Designing a minibinder against a DUF4443 domain-containing protein

The binder covers a largely helical surface on the DUF4443 domain-containing protein from Candidatus Naiadarchaeales. Several helices and a stretch of loop form a patch of aromatic and aliphatic side chains, bordered by lysines.

Target sequence: MKTLSAPSFANFSDYDLVKALLLISSEPLGRNQLMKKLELTEASTRSLMKKLAAAKFVKTTTKGISLNSAGAGFVNKIKGVLSGPVQINYGNFSIAFRIVNAASMVSVGLEQRDSAIRAGAAGCLVLVYRGNRLILPGGEGMENVYIDIFNGVSQNFKLAEGDAVIVAFANAKRHAEIGAWAAAKTLLLAKNI

Starting binder, 63 residues: DDDDEDDEERRARFKKALEKYFEALQSGDFEGLEEFDDLDFEGDEELLELYVDEAFRYYILGV

Predicted complex (target, then binder):
């Protein structure tokens, strides 16, 4: 029976699938390595690996699982439009994603903040890169308040004109990561529609 | 060109099959996946690209 498709019964989030593929793209990983890097239970890690195999993204090697051609293509498509996650030194945990050429899809960042909070973050900022500098839309004059975020983003990303940067923060790293991912998806969707 | 016509029909059939495939994956209907055991895009760059595009829509865009 297909009761396991419901989100309320999932042992891992949709972000965990993406994170696993990004990790595997750098090197083959075994179950114990994935479990540690994803900070999931053994049961959740096994479920994730089963889904990766069923989705035809991975193959087994002597050193663990690695990407097959479809998985490599999938990861390359993600990396072509998104950079991160990157931890920023702000508050307890702050996680950032850079989204290529998404600045035109950002008004004042409310949609992104709402999506991040719904996913479990405490808050979220959206920055855009224009005229060789980072801008906080609708928050001009607030740059000093968020100077650690601005510096952290500038130090960790190679920014290009038109880029957008999501920074979500939370008291737990996983909440900041999942929140940042939820906000990033709103820009990826807007850019591709 | 006959090859162009066959390619467009082949791509359309493959894309329709992929939509059913990803729907089955999301619902957890693993018995439904048997119908797709022979889903094969190995060595076919066009079908591989369609697979990747559809996976991106399902897993990243949520559409």
């Amino acid at each position: 029976m297909k009761t396991l498709s419901a989100p309320s019964f999932a042992n891992f989030s949709d972000y965990d699938l993406v994170k696993a593929l990004l990790l595997i793209s750098s090197e083959p990983l075994g179950r114990n390595q994935l479990m540690k890097k994803l900070e999931l239970t053994e049961a959740s890690t096994r479920s994730l690996m089963k889904k990766l195999a069923a989705a035809k993204f991975v193959k087994t090697t002597t050193k663990g699982i690695s990407l097959n051609s479809a998985g490599a293509g999938f990861v390359n498509k993600i990396k072509g439009v998104l950079s991160g996650p990157v931890q920023i030194n702000y508050g307890n945990f702050s996680i950032a994603f850079r989204i290529v050429n998404a600045a035109s899809m950002v008004s004042v960042g409310l949609e992104q903040r709402d999506s991040a909070i719904r996913a479990g973050a405490a808050g979220c900022l959206v920055l855009v890169y224009r005229g060789n500098r980072l801008i906080l839309p609708g928050g001009e004059g607030m740059e000093n308040v968020y100077i650690d975020i601005f510096n952290g983003v500038s130090q960790n990303f190679k920014l290009a004109e038109g880029d957008a940067v999501i920074v979500a923060f939370a008291n737990a790293k996983r909440h900041a990561e999942i929140g940042a991912w939820a906000a990033a998806k709103t820009l990826l969707l807007a850019k591709n529609i | 060109d006959d090859d162009d016509e066959d390619d467009e029909e082949r791509r359309a059939r493959f894309k329709k099959a992929l939509e059913k495939y990803f729907e089955a994956l999301q619902s957890g209907d693993f018995e439904g996946l048997e119908e797709f055991d022979d889903l094969d895009f190995e060595g076919d760059e066009e079908l591989l690209e369609l697979y990747v595009d559809e996976a991106f829509r399902y897993y990243i865009l949520g559409v």

At the start, the binder's third helix supplies most of the interface, running from target Ser69 and Ala70 across Phe57, Phe74 and Ile78 to Leu188 and Leu189. Its first two helices meet the target around Lys50 to Lys56. All structures and binding changes described here are computed predictions, not measurements. Mutations always refer to the binder, and each variant is built on the best design so far.

1. Problem: What does F56L, in the third helix, do to binding? Solution: The variant is predicted to bind worse and is set aside. Binder Phe56 lies against target Lys77, Ile78 and Val81. Leucine keeps Lys77 and picks up Phe74 but loses Ile78 and Val81, which suggests that it cannot span this hydrophobic patch as the larger ring does.

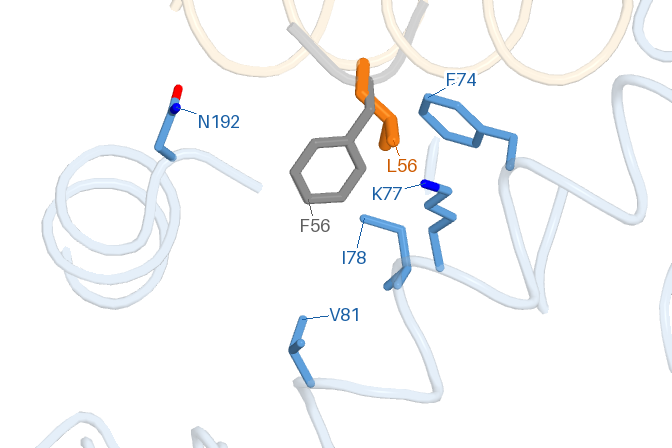
F56L, with the old side chain in gray, the new one in orange, and target Phe74, Lys77, Ile78 and Val81 in blue. The close-ups each come from a single predicted structure, whose polar contacts are dashed; the text follows the consensus of the predictions, so the two can differ.

2. Problem: How does Y51K, also in the third helix, fare? Solution: It is predicted to weaken binding, so Tyr51 stays. The tyrosine hydrogen-bonds to the backbone of target Ala55 and rests on Ala70. Lysine keeps both and adds contacts with target Lys56 and Phe57, while binder Phe30, Phe41 and Tyr59 lose some packing. A positive charge may be costly beside this lysine-rich edge.

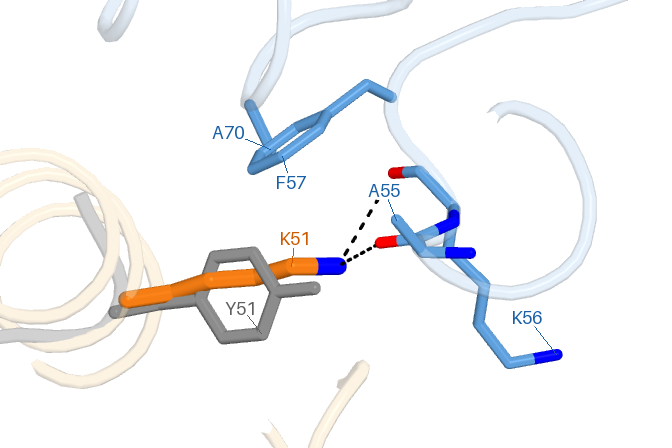
Y51K beside target Ala55, Lys56, Phe57 and Ala70.

3. Problem: What follows from D6S/E23K/S27A/F41V, which alters the first helix and a loop? Solution: Predicted binding is about the same, and the mutations are not kept. Positions 6, 23 and 27 have no firm hold on the target before or after. In the loop, valine gives up the packing of Phe41 against target Lys56 and Ala70, so that packing appears dispensable here.

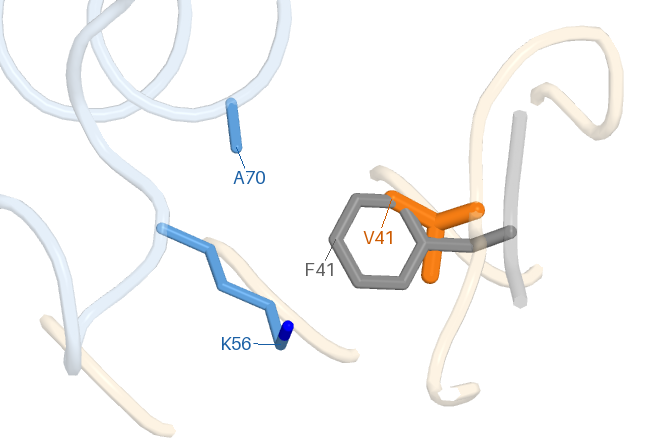
F41V with target Lys56 and Ala70.

4. Problem: Does D29E, in the loop after the first helix, make a difference? Solution: The prediction is essentially unchanged, and Asp29 remains. The mutation lengthens the side chain while preserving its charge, and neither residue makes a lasting contact with the target.

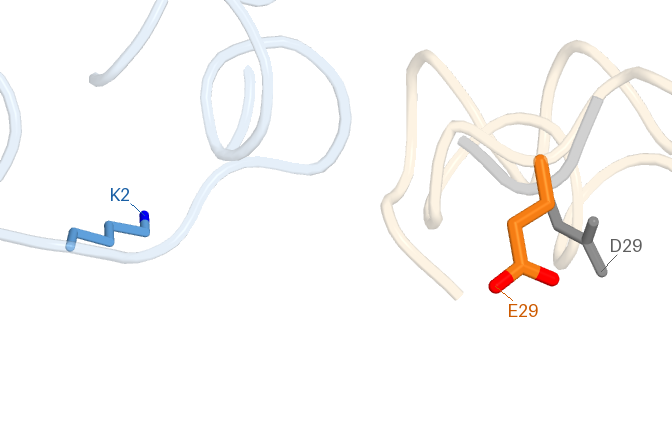
D29E shown with target Lys2.

5. Problem: What happens with Y21K/F36M/L48F/D53F, spread over all three helices? Solution: This variant is predicted to bind far worse and is dropped. It has no reliable modelled placement, so its contacts are unknown. It replaces Tyr21, which hydrogen-bonds to the backbone of target Ala54; Phe36, which grazes Lys56; Leu48, which sits on Ser69 and Ala70; and Asp53, which forms a salt bridge with Lys77. No single mutation can be blamed from this variant alone.

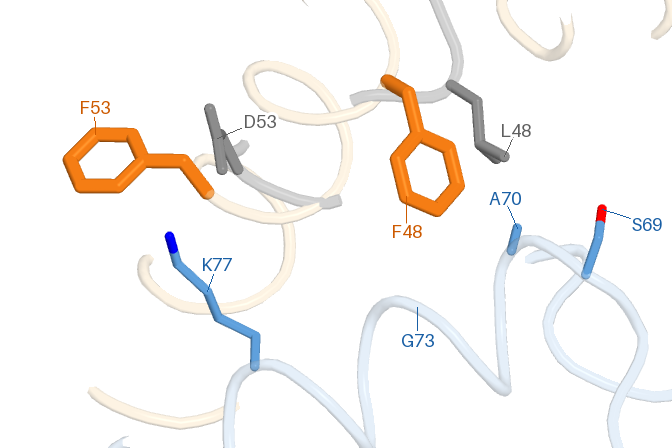
L48F and D53F with target Ser69, Ala70, Gly73 and Lys77.

6. Problem: What is the effect of Y59I, near the end of the third helix? Solution: It is predicted to strengthen binding and gives the best design so far. Isoleucine keeps the tyrosine's contacts with target Phe57 and Phe74 but no longer reaches Leu17. Elsewhere, binder Leu25 gains target Lys51 and binder Phe56 gains Phe74, while binder Ile60 loses Ile78. The compact hydrophobic side chain may let its neighbours settle differently.

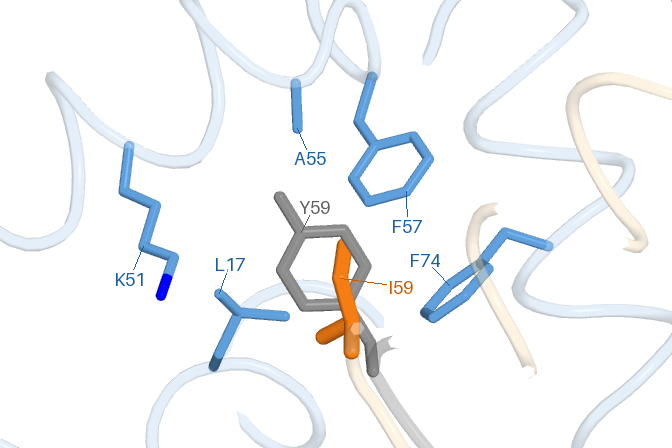
Y59I among target Leu17, Lys51, Phe57 and Phe74.

7. Problem: How does L48F, early in the third helix, behave on its own? Solution: Binding is predicted to weaken greatly, so Leu48 is retained. Both side chains touch target Ser69 and Ala70. Binder Phe41 loses target Lys56 and binder Val52 loses Ala70, but variant 3 tolerates those same losses, so the contacts do not explain the drop. One possibility is that a rigid ring fits poorly this close to the target helix.

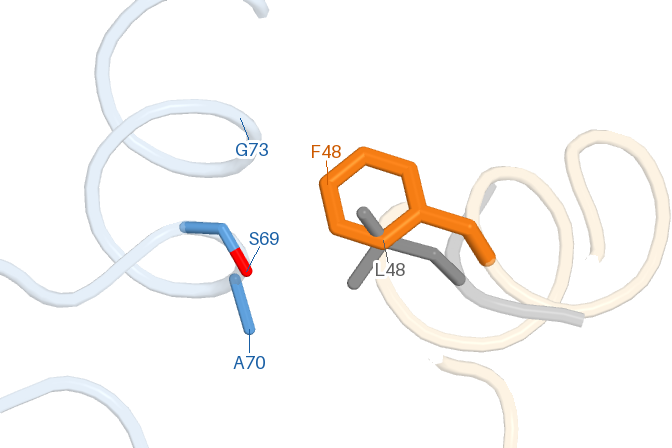
L48F next to target Ser69, Ala70 and Gly73.

8. Problem: What does F30I, in the second helix, change? Solution: The variant is predicted to bind about as well and is not adopted. Binder Phe30 leans on target Lys50, Lys51 and Ala54, whereas isoleucine has no consistent contact. The phenyl ring's packing therefore seems to add little overall.

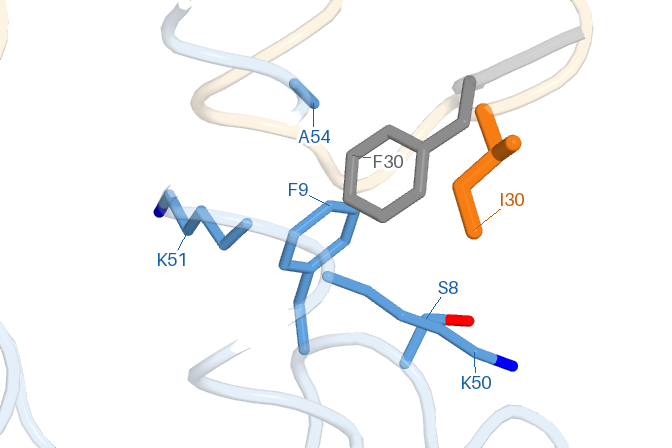
F30I with target Phe9, Lys50, Lys51 and Ala54.

9. Problem: What does F30Y do at the same position? Solution: This variant is predicted to bind better, and Tyr30 is carried forward with Ile59. Tyrosine touches target Lys50, Lys51 and Ala54 just as phenylalanine does, and binder Phe56 regains target Val81. A hydroxyl may suit this polar edge, but no new hydrogen bond appears, and the local contacts leave the gain unexplained.

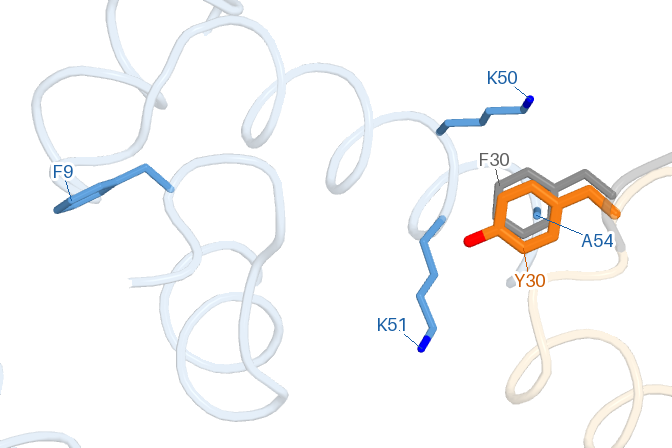
F30Y with target Phe9, Lys50, Lys51 and Ala54.

10. Problem: How does the third helix respond to A55F/F56Y/I60S/L61V? Solution: The combination is predicted to weaken binding severely and is discarded. No dependable bound arrangement emerges. The original residues cover target Phe57, Phe74, Ile78, Trp181, Leu188 and their neighbours. Crowding at binder position 55 or added polarity at 56 and 60 could disrupt this nonpolar contact, but the effects cannot be separated.

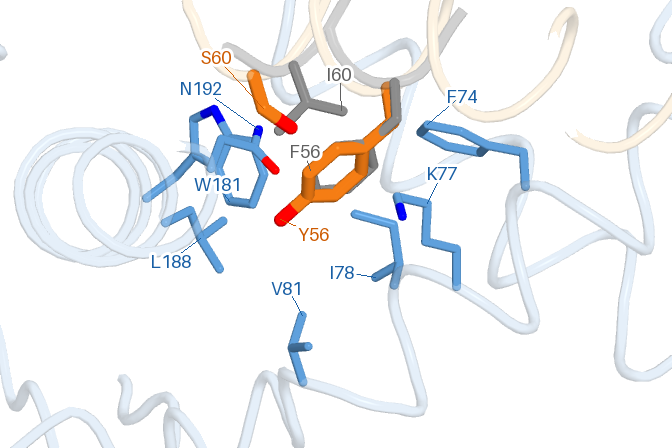
F56Y and I60S with target Phe74, Lys77, Ile78, Val81 and Trp181.

11. Problem: What comes of Y21R/V52I/D53Q/F56Y, in the first and third helices? Solution: The variant is predicted to bind much worse, and none of it is kept. Arg21 preserves the hydrogen bond to the backbone of target Ala54 but brings a positive charge near Lys56. Gln53 loses the salt bridge to target Lys77, Ile52 loses Ala70, and Tyr56 loses Phe74 and Val81. Less favorable electrostatics and poorer packing may both contribute.

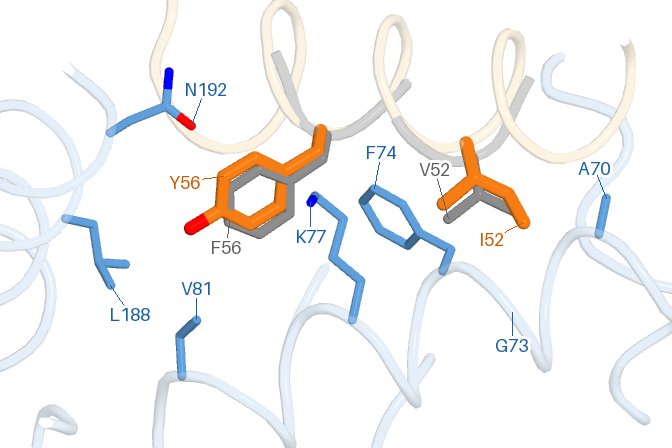
F56Y and V52I with target Ala70, Gly73, Phe74, Lys77 and Val81.

12. Problem: Where does L48I/A55Y/F56I/I60D, all in the third helix, lead? Solution: It is predicted to weaken binding sharply and is rejected. The binder shifts on the target, although positions 48 and 55 keep their partners. Ile56 loses target Ile78 and Val81 while reaching Ile193, and Asp60 leaves Phe74 and Trp181 for Leu189. A carboxylate plausibly suits this hydrophobic area poorly, though the other mutations may share the cost.

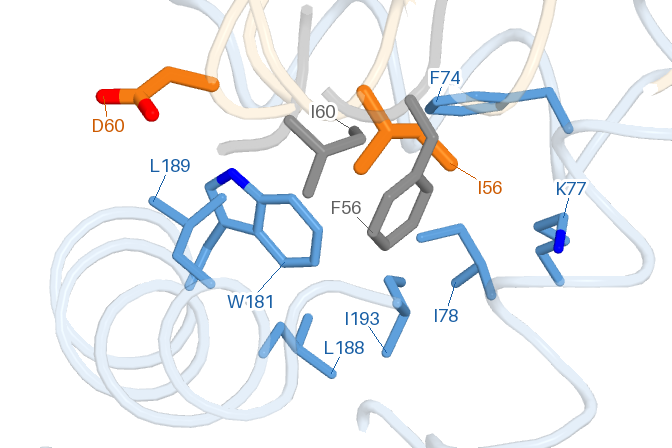
F56I and I60D with target Phe74, Ile78, Trp181, Leu189 and Ile193.

13. Problem: What about V52N/A55I/I59F/I60W, along the same helix? Solution: Far worse binding is predicted, and the best design so far stands. The binder cannot be placed with any certainty. Asparagine puts a polar group where Val52 meets target Ala70, Gly73 and Lys77, and the other mutations all enlarge side chains facing target Phe74. Overfilling that area is a reasonable guess.

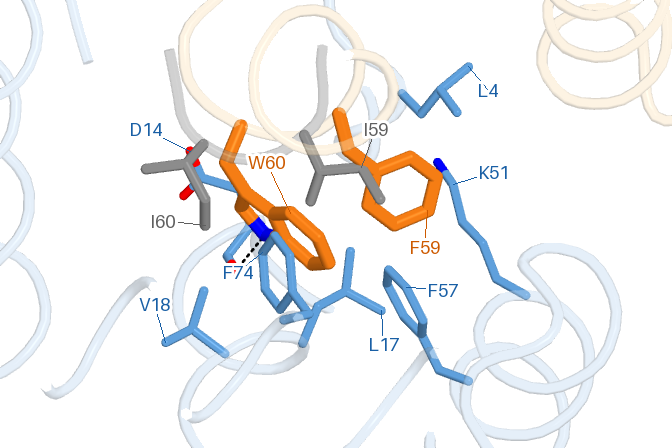
I60W and I59F with target Leu17, Val18, Phe57 and Phe74.

14. Problem: How does Q26M, in the first helix, affect the design? Solution: Predicted binding holds level, and Gln26 stays. Glutamine hydrogen-bonds to target Lys51, which methionine only brushes. That bond seems to be worth little, perhaps because water competes for it at the edge of the interface.

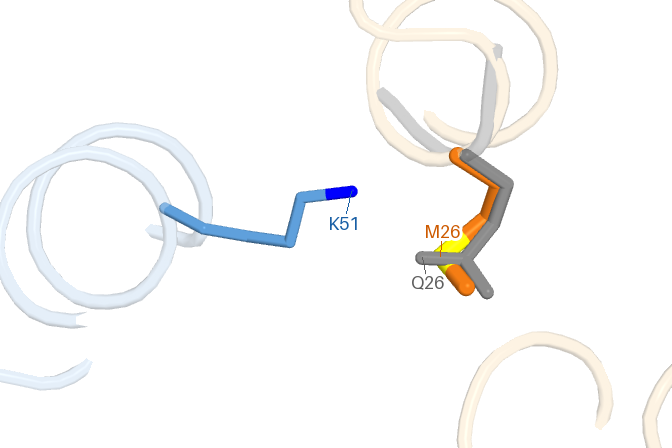
Q26M beside target Lys51.

15. Problem: What results from Y30D/L48V/I59Y/I60V, in the second and third helices? Solution: The variant is predicted to bind better, and all four mutations are kept. Restored Tyr59 retains target Phe57 and Phe74 and adds Asp14, Leu17 and Lys51. Val60 holds target Phe74 and Trp181 and gains Ile78, Val48 keeps only Ala70, and Asp30 leaves the interface. Binder Phe36 and Asp37 now engage target Lys56, while binder Tyr21 and Leu25 lose contacts. Since isoleucine is favored at 59 in variant 6, the best residue there may depend on its neighbours, but no mutation here can be credited alone.

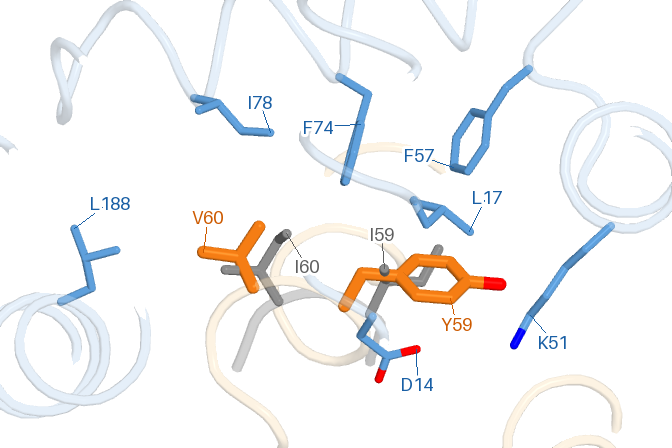
I59Y and I60V with target Asp14, Leu17, Lys51, Phe57, Phe74 and Ile78.

Variant 15 is the best design overall. It differs from the start by F30D/L48V/I60V and is predicted to bind far better, with a confidently modelled interface.

Final binder: DDDDEDDEERRARFKKALEKYFEALQSGDDEGLEEFDDLDFEGDEELVELYVDEAFRYYVLGV

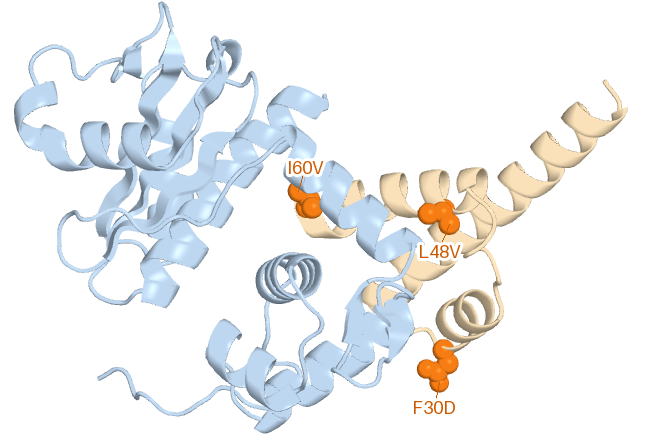
The final complex, with the target in pale blue, the binder in pale orange, and side chains that differ from the start as orange spheres.

The predictions favor a binder whose third helix lays a closely fitted hydrophobic face over target Phe57, Phe74 and Ile78. Single mutations support phenylalanine over leucine at binder position 56, tyrosine over lysine at 51, and an aliphatic residue over phenylalanine at 48. Position 59 takes isoleucine or tyrosine, depending on context. The best design also has small nonpolar side chains at 52, 55 and 60, Leu61 against target Leu188 and Leu189, and Asp53 paired with target Lys77, although these positions are varied only in combinations. At the rim, binder Phe36, Asp37, Leu39 and Phe41 gather around target Lys56, and binder Glu42 meets Asn68 and Ser69.

The predictions tolerate substitutions at binder positions 26, 29, 30 and 41. They disfavor a phenyl ring at 48, and combinations that enlarge Ala55, make positions 52 or 60 polar, or remove the salt bridge to target Lys77.